# A minibinder for a putative amidase domain

A tryptophan, with its broad indole ring, sits in a loop at the binding site of this target, a putative amidase domain-containing protein from Bacillota. The starting design is a 91-residue minibinder. All structures and binding outcomes here are predictions drawn from modelled interfaces, not measurements.

Target sequence: MLKETGYRRKDALLYAKQWALSRNPRYLDFENMGGDCTNFASQCIYAGSGVMNYTPTTGWYYNSGWDRTPSWTGVEYLYKFLVGNRSVGPYAVETEEAGAQPGDIVQLGNADGFYHSPVIVYVSPGHIFVAAHTYDAYMRPLDSYIYEKARFLHIQGVRSW

Starting binder: MKIFKVADFTKYFEGEPTEEEKKYVYFELKILFGNSSKAKVELDYEKKIIYVTVSNYDLKQAQKIISLALASATRHGRKPKPVKVELVDER

Modelled complex:
């Protein structure tokens, strides 16, 4: 029977602060292979979750650069995993900007689709600040990005056995 | 733009490719070549050929990326099999 556990937002934020401007050597750097932003976001979520989903192909896990799922590194696949996950691992709902909290993910897009997955690290009235890779940022204002659309993924919790 | 070719690429699978594996090979290649605007990926499972048209990548990088995509999509927890990649056109 799956157990519901809390998403440890503090742990996700500590990870983001530690690694936003550098690279954790446990993970391959994807900057020159499509961008590292979603890989970094997944690392932050994992720091707050402690649990991966090892379902082949459609799960969300990282053992190495050659043994991982597309959802670990791909913007659209991370979205699909988080909002669709009814099994082991973190799960999310799409929310309005007002519902977003530190440790959540915002994804940025244009007419061709979503292309960036910053991690929200601070929220004040009318202002959201993020950490991201490619290009590396910590405490960057969300409104300093140029984008046509955004979606907010509110991580509701984590399921484990 | 460069065109990279992998012949007989289905030999890198552990057995016959499943429909799920075929879908994800395409997506992994598109994701991992994402620094090239307008990257084009063509997979022909009957002729067993991959063509990748991209900019800003050399042969060594393309071999690494294609090896990672094949390994990731087929869910093998081993080092990627060596992939023979040819540069067949440059513009």

That tryptophan is the target's Trp66, which meets the binder's second helix and the loop after it. The binder's first helix lies across target Thr57, Pro70 and Tyr77. Each mutant is made from the current lead, the best design so far, and compared with it. Replacements always refer to the binder.

## The two helices

Does L68R+K79Q tend to improve or spoil binding?

Result: It is predicted to spoil it badly. In the binder, Leu68 of the second helix rests against target Met33, Gly65 and Trp66, and loop residue Lys79 lies on Trp66. The mutant cannot be placed reliably, perhaps because arginine brings charge into a largely nonpolar patch.

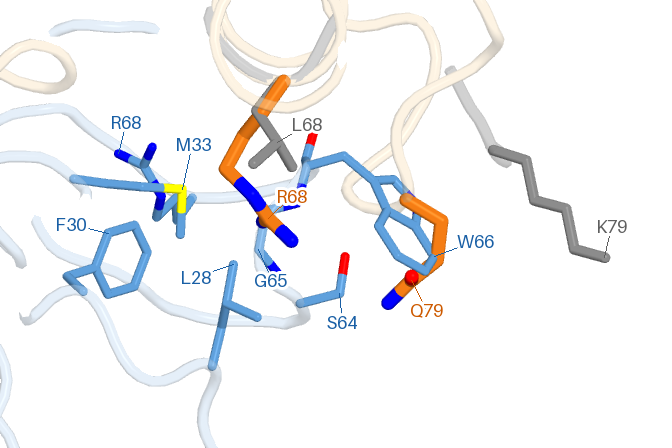
L68R+K79Q near target Met33 and Trp66, with old side chains gray, new ones orange and target residues blue. These views use one predicted model apiece and draw its polar contacts as dashes; the description keeps to bonds found in a majority of the models.

What happens to binding in the E28A+K64L mutant?

Result: It likely falls sharply. Binder Glu28, in the first helix, forms a salt bridge with target Arg68 and touches Pro70, while binder Lys64 only grazes target Leu28. No dependable complex emerges. Alanine's inability to reach the arginine may contribute.

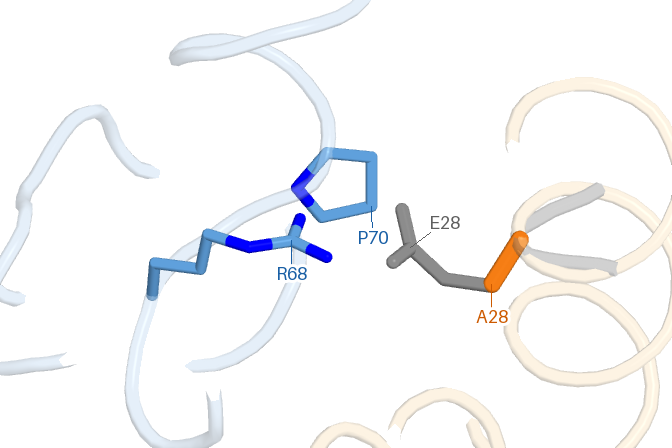
E28A beside target Arg68 and Pro70.

Does Y57L+L68R compromise recognition of the target?

Result: Yes, severely, in the prediction. Binder loop residue Tyr57 hydrogen-bonds to the backbone of target Asn32, which a leucine side chain cannot do. L68R has now appeared in two mutants without a clear binding mode, making it a suspect, though never an isolated one.

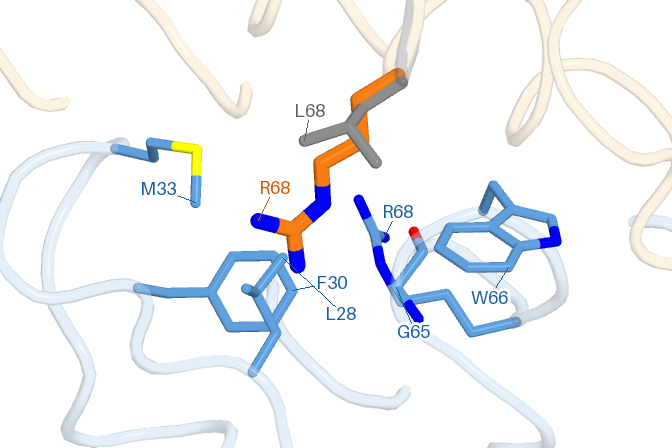
L68R among target Phe30, Met33 and Trp66.

Is E28H+I31A tolerated without loss of affinity?

Result: Yes, and predicted affinity even improves. Binder His28 gives up the salt bridge, but hydrogen-bonds to the backbone of target Arg68 and packs against Arg68, Thr69 and Pro70. Binder Ala31 keeps isoleucine's contact with target Tyr77 and adds Pro70.

Nearby, binder Phe27 gains target Thr57 and Pro70, and binder Lys30 reaches Tyr77, although binder Tyr24 loses some packing. The smaller residue at 31 may let the helix settle closer. Both replacements enter the current lead.

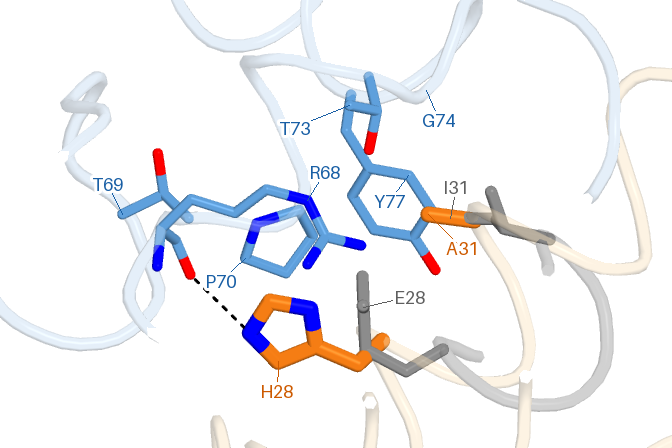
E28H+I31A against target Arg68, Thr69, Pro70 and Tyr77.

## Around the target's Trp66 and Thr57

Following G77R+R78L, how does the binder compare with the current lead?

Result: It is predicted to bind worse. Binder loop residues Gly77 and Arg78 both hydrogen-bond to target Trp66 through their backbones. The new Arg77 makes no lasting contact, and Leu78 only brushes the tryptophan. Glycine may allow a loop shape that arginine resists.

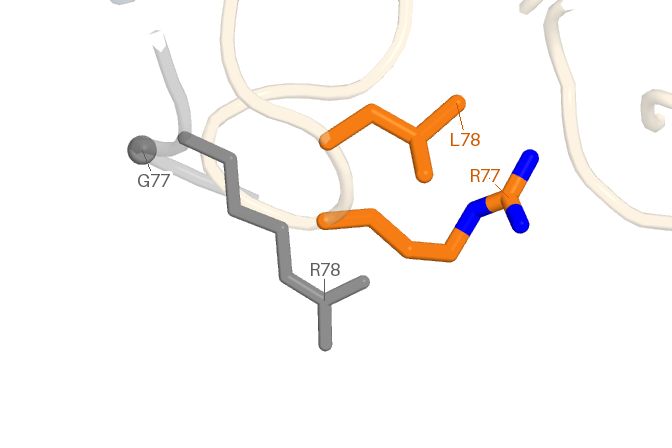
G77R+R78L in the binder loop, drawn without target residues.

Would you keep the F27L+R75W mutant or drop it?

Result: Drop it; predicted binding suffers greatly. Binder Phe27 spans target Thr57, Pro70 and Tyr77, whereas binder loop residue Arg75 has no stable partner in the current lead. The mutant's placement is uncertain. Leucine may cover that surface less well than a flat ring.

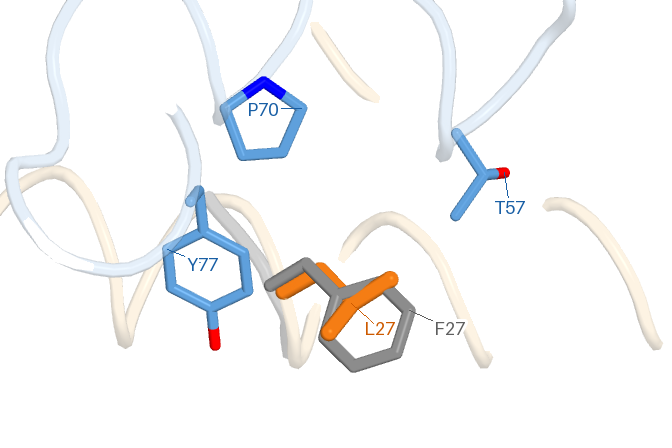
F27L facing target Thr57, Pro70 and Tyr77.

Does S72M+R78I tend to help or harm binding?

Result: It is expected to do considerable harm. Binder Ser72, in the second helix, hydrogen-bonds to the backbone of target Trp66, and binder Arg78 bonds to the same residue. Methionine adds bulk and lacks the hydroxyl, a possible reason that no convincing complex forms.

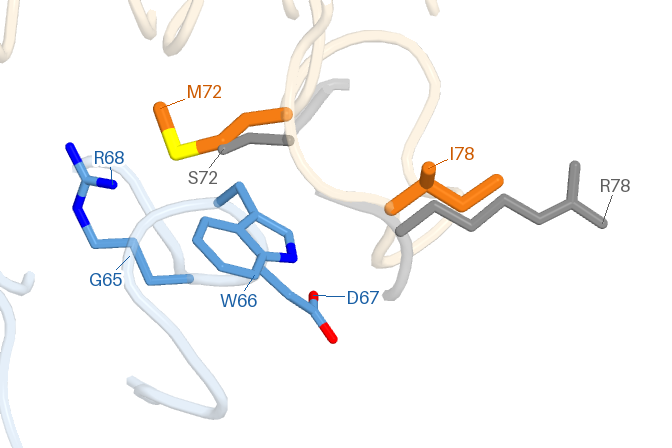
S72M+R78I near target Trp66, Asp67 and Arg68.

What happens to binding with E20K+S72T?

Result: It likely drops steeply, with no trustworthy arrangement on the target. Binder Glu20, in the first helix, only skims target Pro56 and Thr57. Threonine keeps the hydroxyl at binder position 72, so either its extra methyl is unwelcome or the charge reversal at 20 matters, or both.

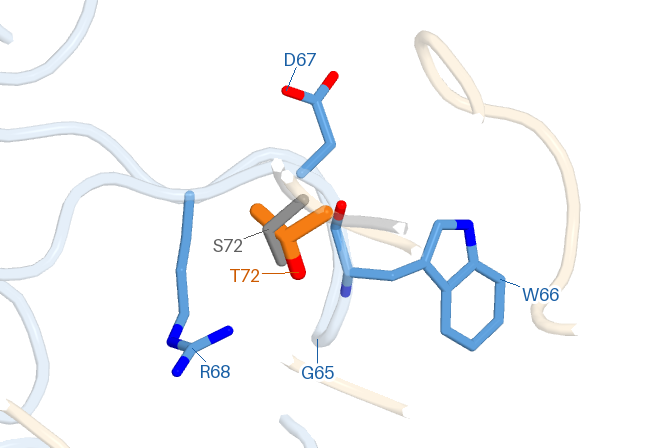
S72T beside target Trp66 and Arg68.

## Polar contacts and aromatic packing

Does N35V+Q61E+A71L+R75M compromise recognition?

Result: Yes, modelled recognition is heavily compromised, and the binder finds no definite position. Its Asn35 hydrogen-bonds to the backbones of target Thr73 and Val75, and its Gln61 to that of Asn32. Neither valine nor charged glutamate offers a side-chain donor. Binder Ala71 and Arg75 have little or no contact to lose, but blame cannot be divided among the replacements.

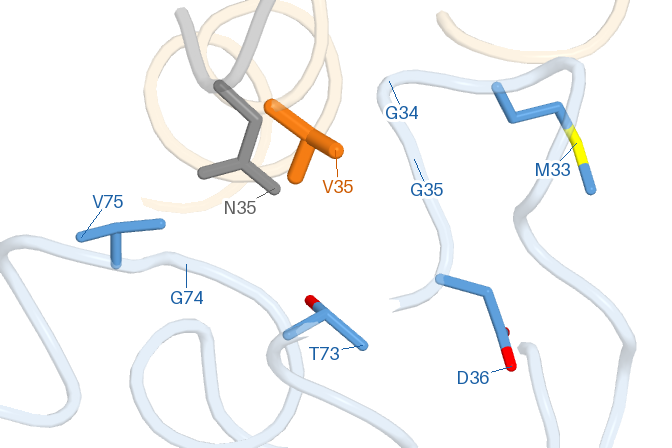
N35V near target Gly34, Thr73 and Val75.

Is N35V+S72E tolerated without loss of affinity?

Result: No, predicted affinity falls a long way. Binder Asn35 and Ser72 both hydrogen-bond to the target backbone. Replacing them with a nonpolar and a longer, charged side chain plausibly removes two anchors, and no reliable complex is found.

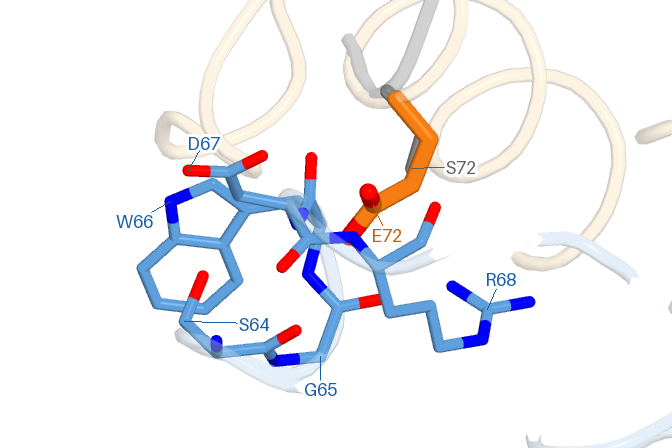
S72E beside target Trp66, Asp67 and Arg68.

After F27I+H28Y, how does the binder compare with the current lead?

Result: It is computed to bind far worse. Binder Ile27 still touches target Thr57, Pro70 and Tyr77. Binder Tyr28 keeps the bond to the backbone of target Arg68 but no longer packs on that residue. Elsewhere, binder Lys30 and Gln61 lose contacts while others appear. These modest shifts do not explain so large a decline.

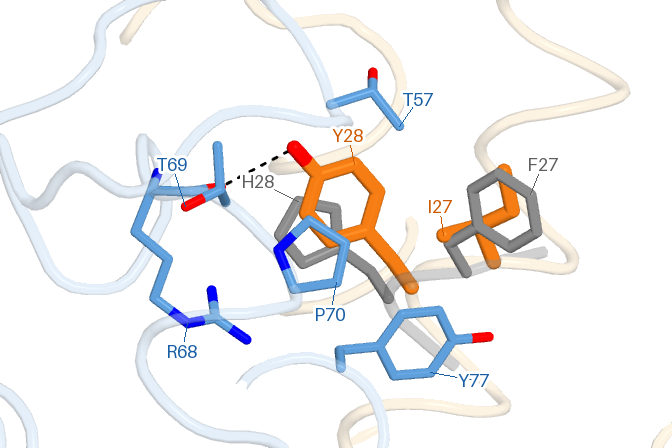
F27I+H28Y against target Thr57, Arg68, Pro70 and Tyr77.

Would you keep or drop S72F+R75K?

Result: Drop it; expected binding is much weaker, and the complex is poorly defined. Lysine preserves the charge at binder position 75, while phenylalanine puts a large ring where serine bonds to target Trp66. Every larger residue tried at 72 accompanies a steep loss, suggesting tight space, though each comes with another replacement.

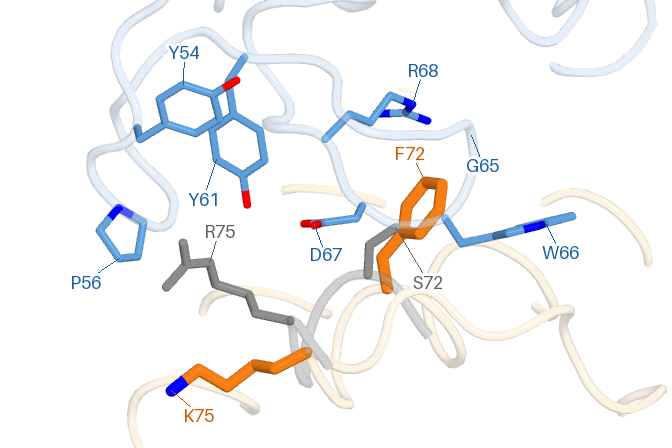
S72F+R75K near target Tyr61, Trp66 and Asp67.

## The first helix and the loop facing the target's Gly34

Does E20V+Y57S tend to improve or spoil binding?

Result: It is predicted to spoil it markedly. In the current lead, binder Tyr57 packs on target Gly34 and hydrogen-bonds to its backbone. Serine is probably too short to do so, and valine removes the charge of binder Glu20. The mutant has no settled position, and either change could be responsible.

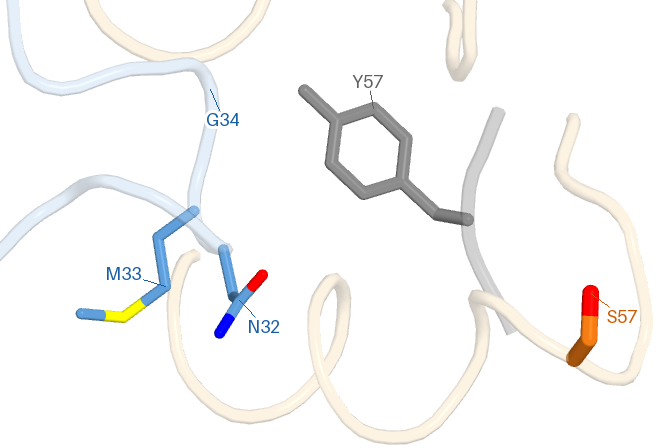
Y57S near target Asn32, Met33 and Gly34.

What happens to binding in the H28Y+Y57T mutant?

Result: It likely goes far down, with no credible complex. The replacements alter the binder's contacts with target Arg68 and Gly34 together. Both mutants carrying H28Y fare poorly, hinting that the smaller histidine ring fits better.

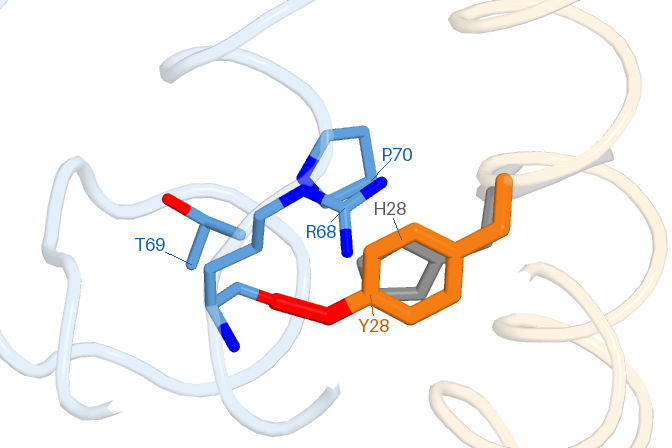
H28Y beside target Arg68, Thr69 and Pro70.

Does Y24R+Y57S compromise recognition of the target?

Result: No, predicted recognition improves greatly. In the first helix, binder Arg24 keeps tyrosine's packing on target Thr57 and its bond to the backbone of Arg68, but loses Pro70. Binder Ser57 makes no steady contact, binder Leu68 gains target Phe30, and binder Gly77 loses its bond to Trp66.

The contacts do not account for such a gain. They do show that binder Tyr57 is dispensable here, so the earlier loss with Y57S may reflect E20V, or the absence of Arg24. This mutant becomes the current lead.

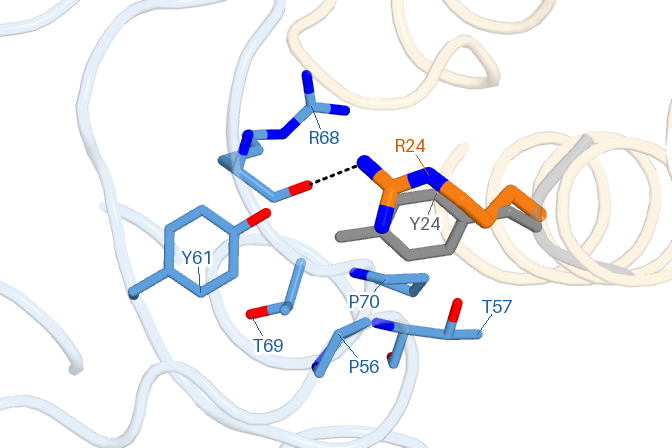
Y24R near target Thr57, Arg68 and Pro70.

Is E20S+A31E tolerated without loss of affinity?

Result: No, computed affinity is far lower, and the binding mode is unclear. Binder Glu20 now hydrogen-bonds to target Thr57, which serine may not reach. Binder Ala31 nestles against target Pro70 and Tyr77, where glutamate would probably crowd the rings and bury a charge.

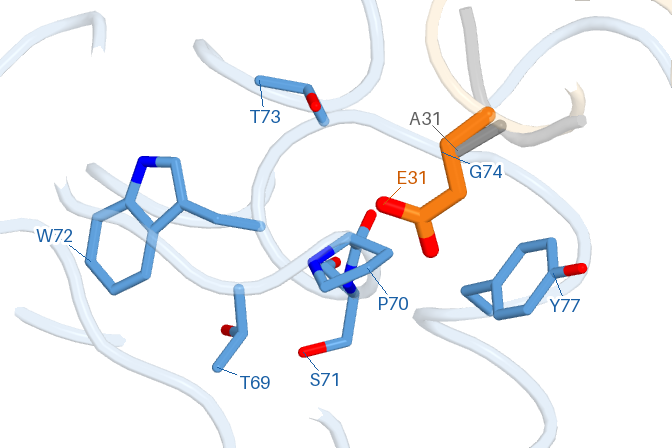
A31E against target Pro70, Thr73 and Tyr77.

## Near the target's Asp112

Following K38Y+K64S, how does the binder compare with the current lead?

Result: It is predicted to bind much worse. Binder loop residue Lys38 forms a salt bridge with target Asp112, and binder Lys64, in the second helix, lies along target Met33. Tyrosine lacks the charge and serine the long aliphatic stem, which may be why no firm placement emerges.

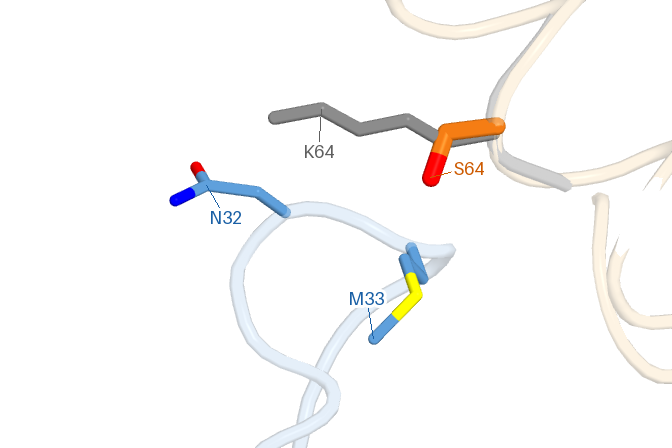
K64S near target Asn32 and Met33.

Would you keep the V25A+Y51E+S55K+R78K mutant or drop it?

Result: Keep it; predicted binding improves. Binder positions 25, in the first helix, and 51, in a strand, have no steady target contact before or after. Loop residue Lys55 forms a salt bridge with target Asp112 that serine could not make, while binder Lys38 stops packing there.

Binder Lys78 bonds through its backbone to target Trp66, which Arg78 only grazes in the preceding design. Binder Gly77 regains its own bond, and binder Leu68 adds target Leu28. The salt bridge and loop bonds are plausible contributors, but no replacement is tested alone.

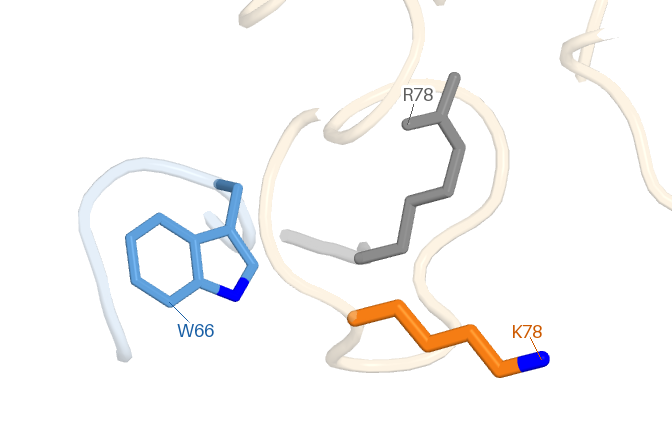
R78K beside target Trp66.

## What the target asks of a binder

That last mutant is the best overall, with a confidently modelled interface and far better predicted binding than the start. It carries Y24R+V25A+E28H+I31A+Y51E+S55K+Y57S+R78K.

Final binder: MKIFKVADFTKYFEGEPTEEEKKRAYFHLKALFGNSSKAKVELDYEKKIIEVTVKNSDLKQAQKIISLALASATRHGKKPKPVKVELVDER

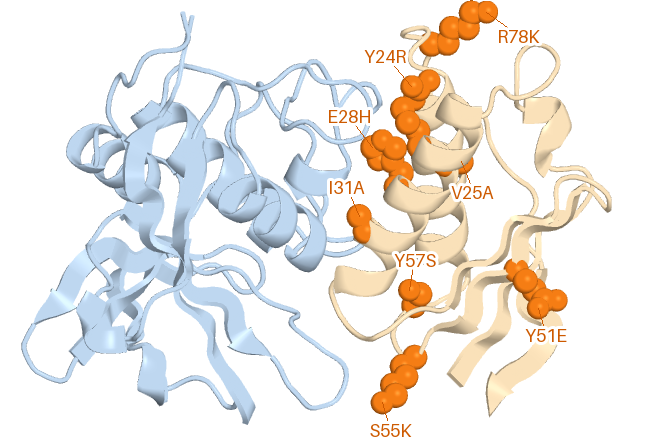
The final complex, with the target pale blue, the binder pale orange and side chains that differ from the start as orange spheres.

Because replacements always come in groups, preferences at single positions are inferences. Along the binder's first helix, the predictions favor an aromatic Phe27 and a small Ala31 over target Pro70 and Tyr77, His28 against target Arg68, and Glu20 and Arg24 at target Thr57. Binder Asn35 supplies an amide for hydrogen bonds to the target backbone.

Around target Trp66, they favor a nonpolar Leu68, a small polar Ser72, and a binder loop whose Gly77 and Lys78 offer backbone bonds while Lys79 and Pro80 pack on the tryptophan. Binder Lys64 and Ile65 cover target Met33. Positive side chains suit the target's acids, with binder Lys55 pairing with Asp112 and binder Arg75, in the final model, with Asp67.

In the binder, the predictions argue against charge at 31 or 68, anything larger than serine at 72, aliphatic substitutes for Phe27 or Asn35, tyrosine at 28, and the loss of Glu20 or Gly77.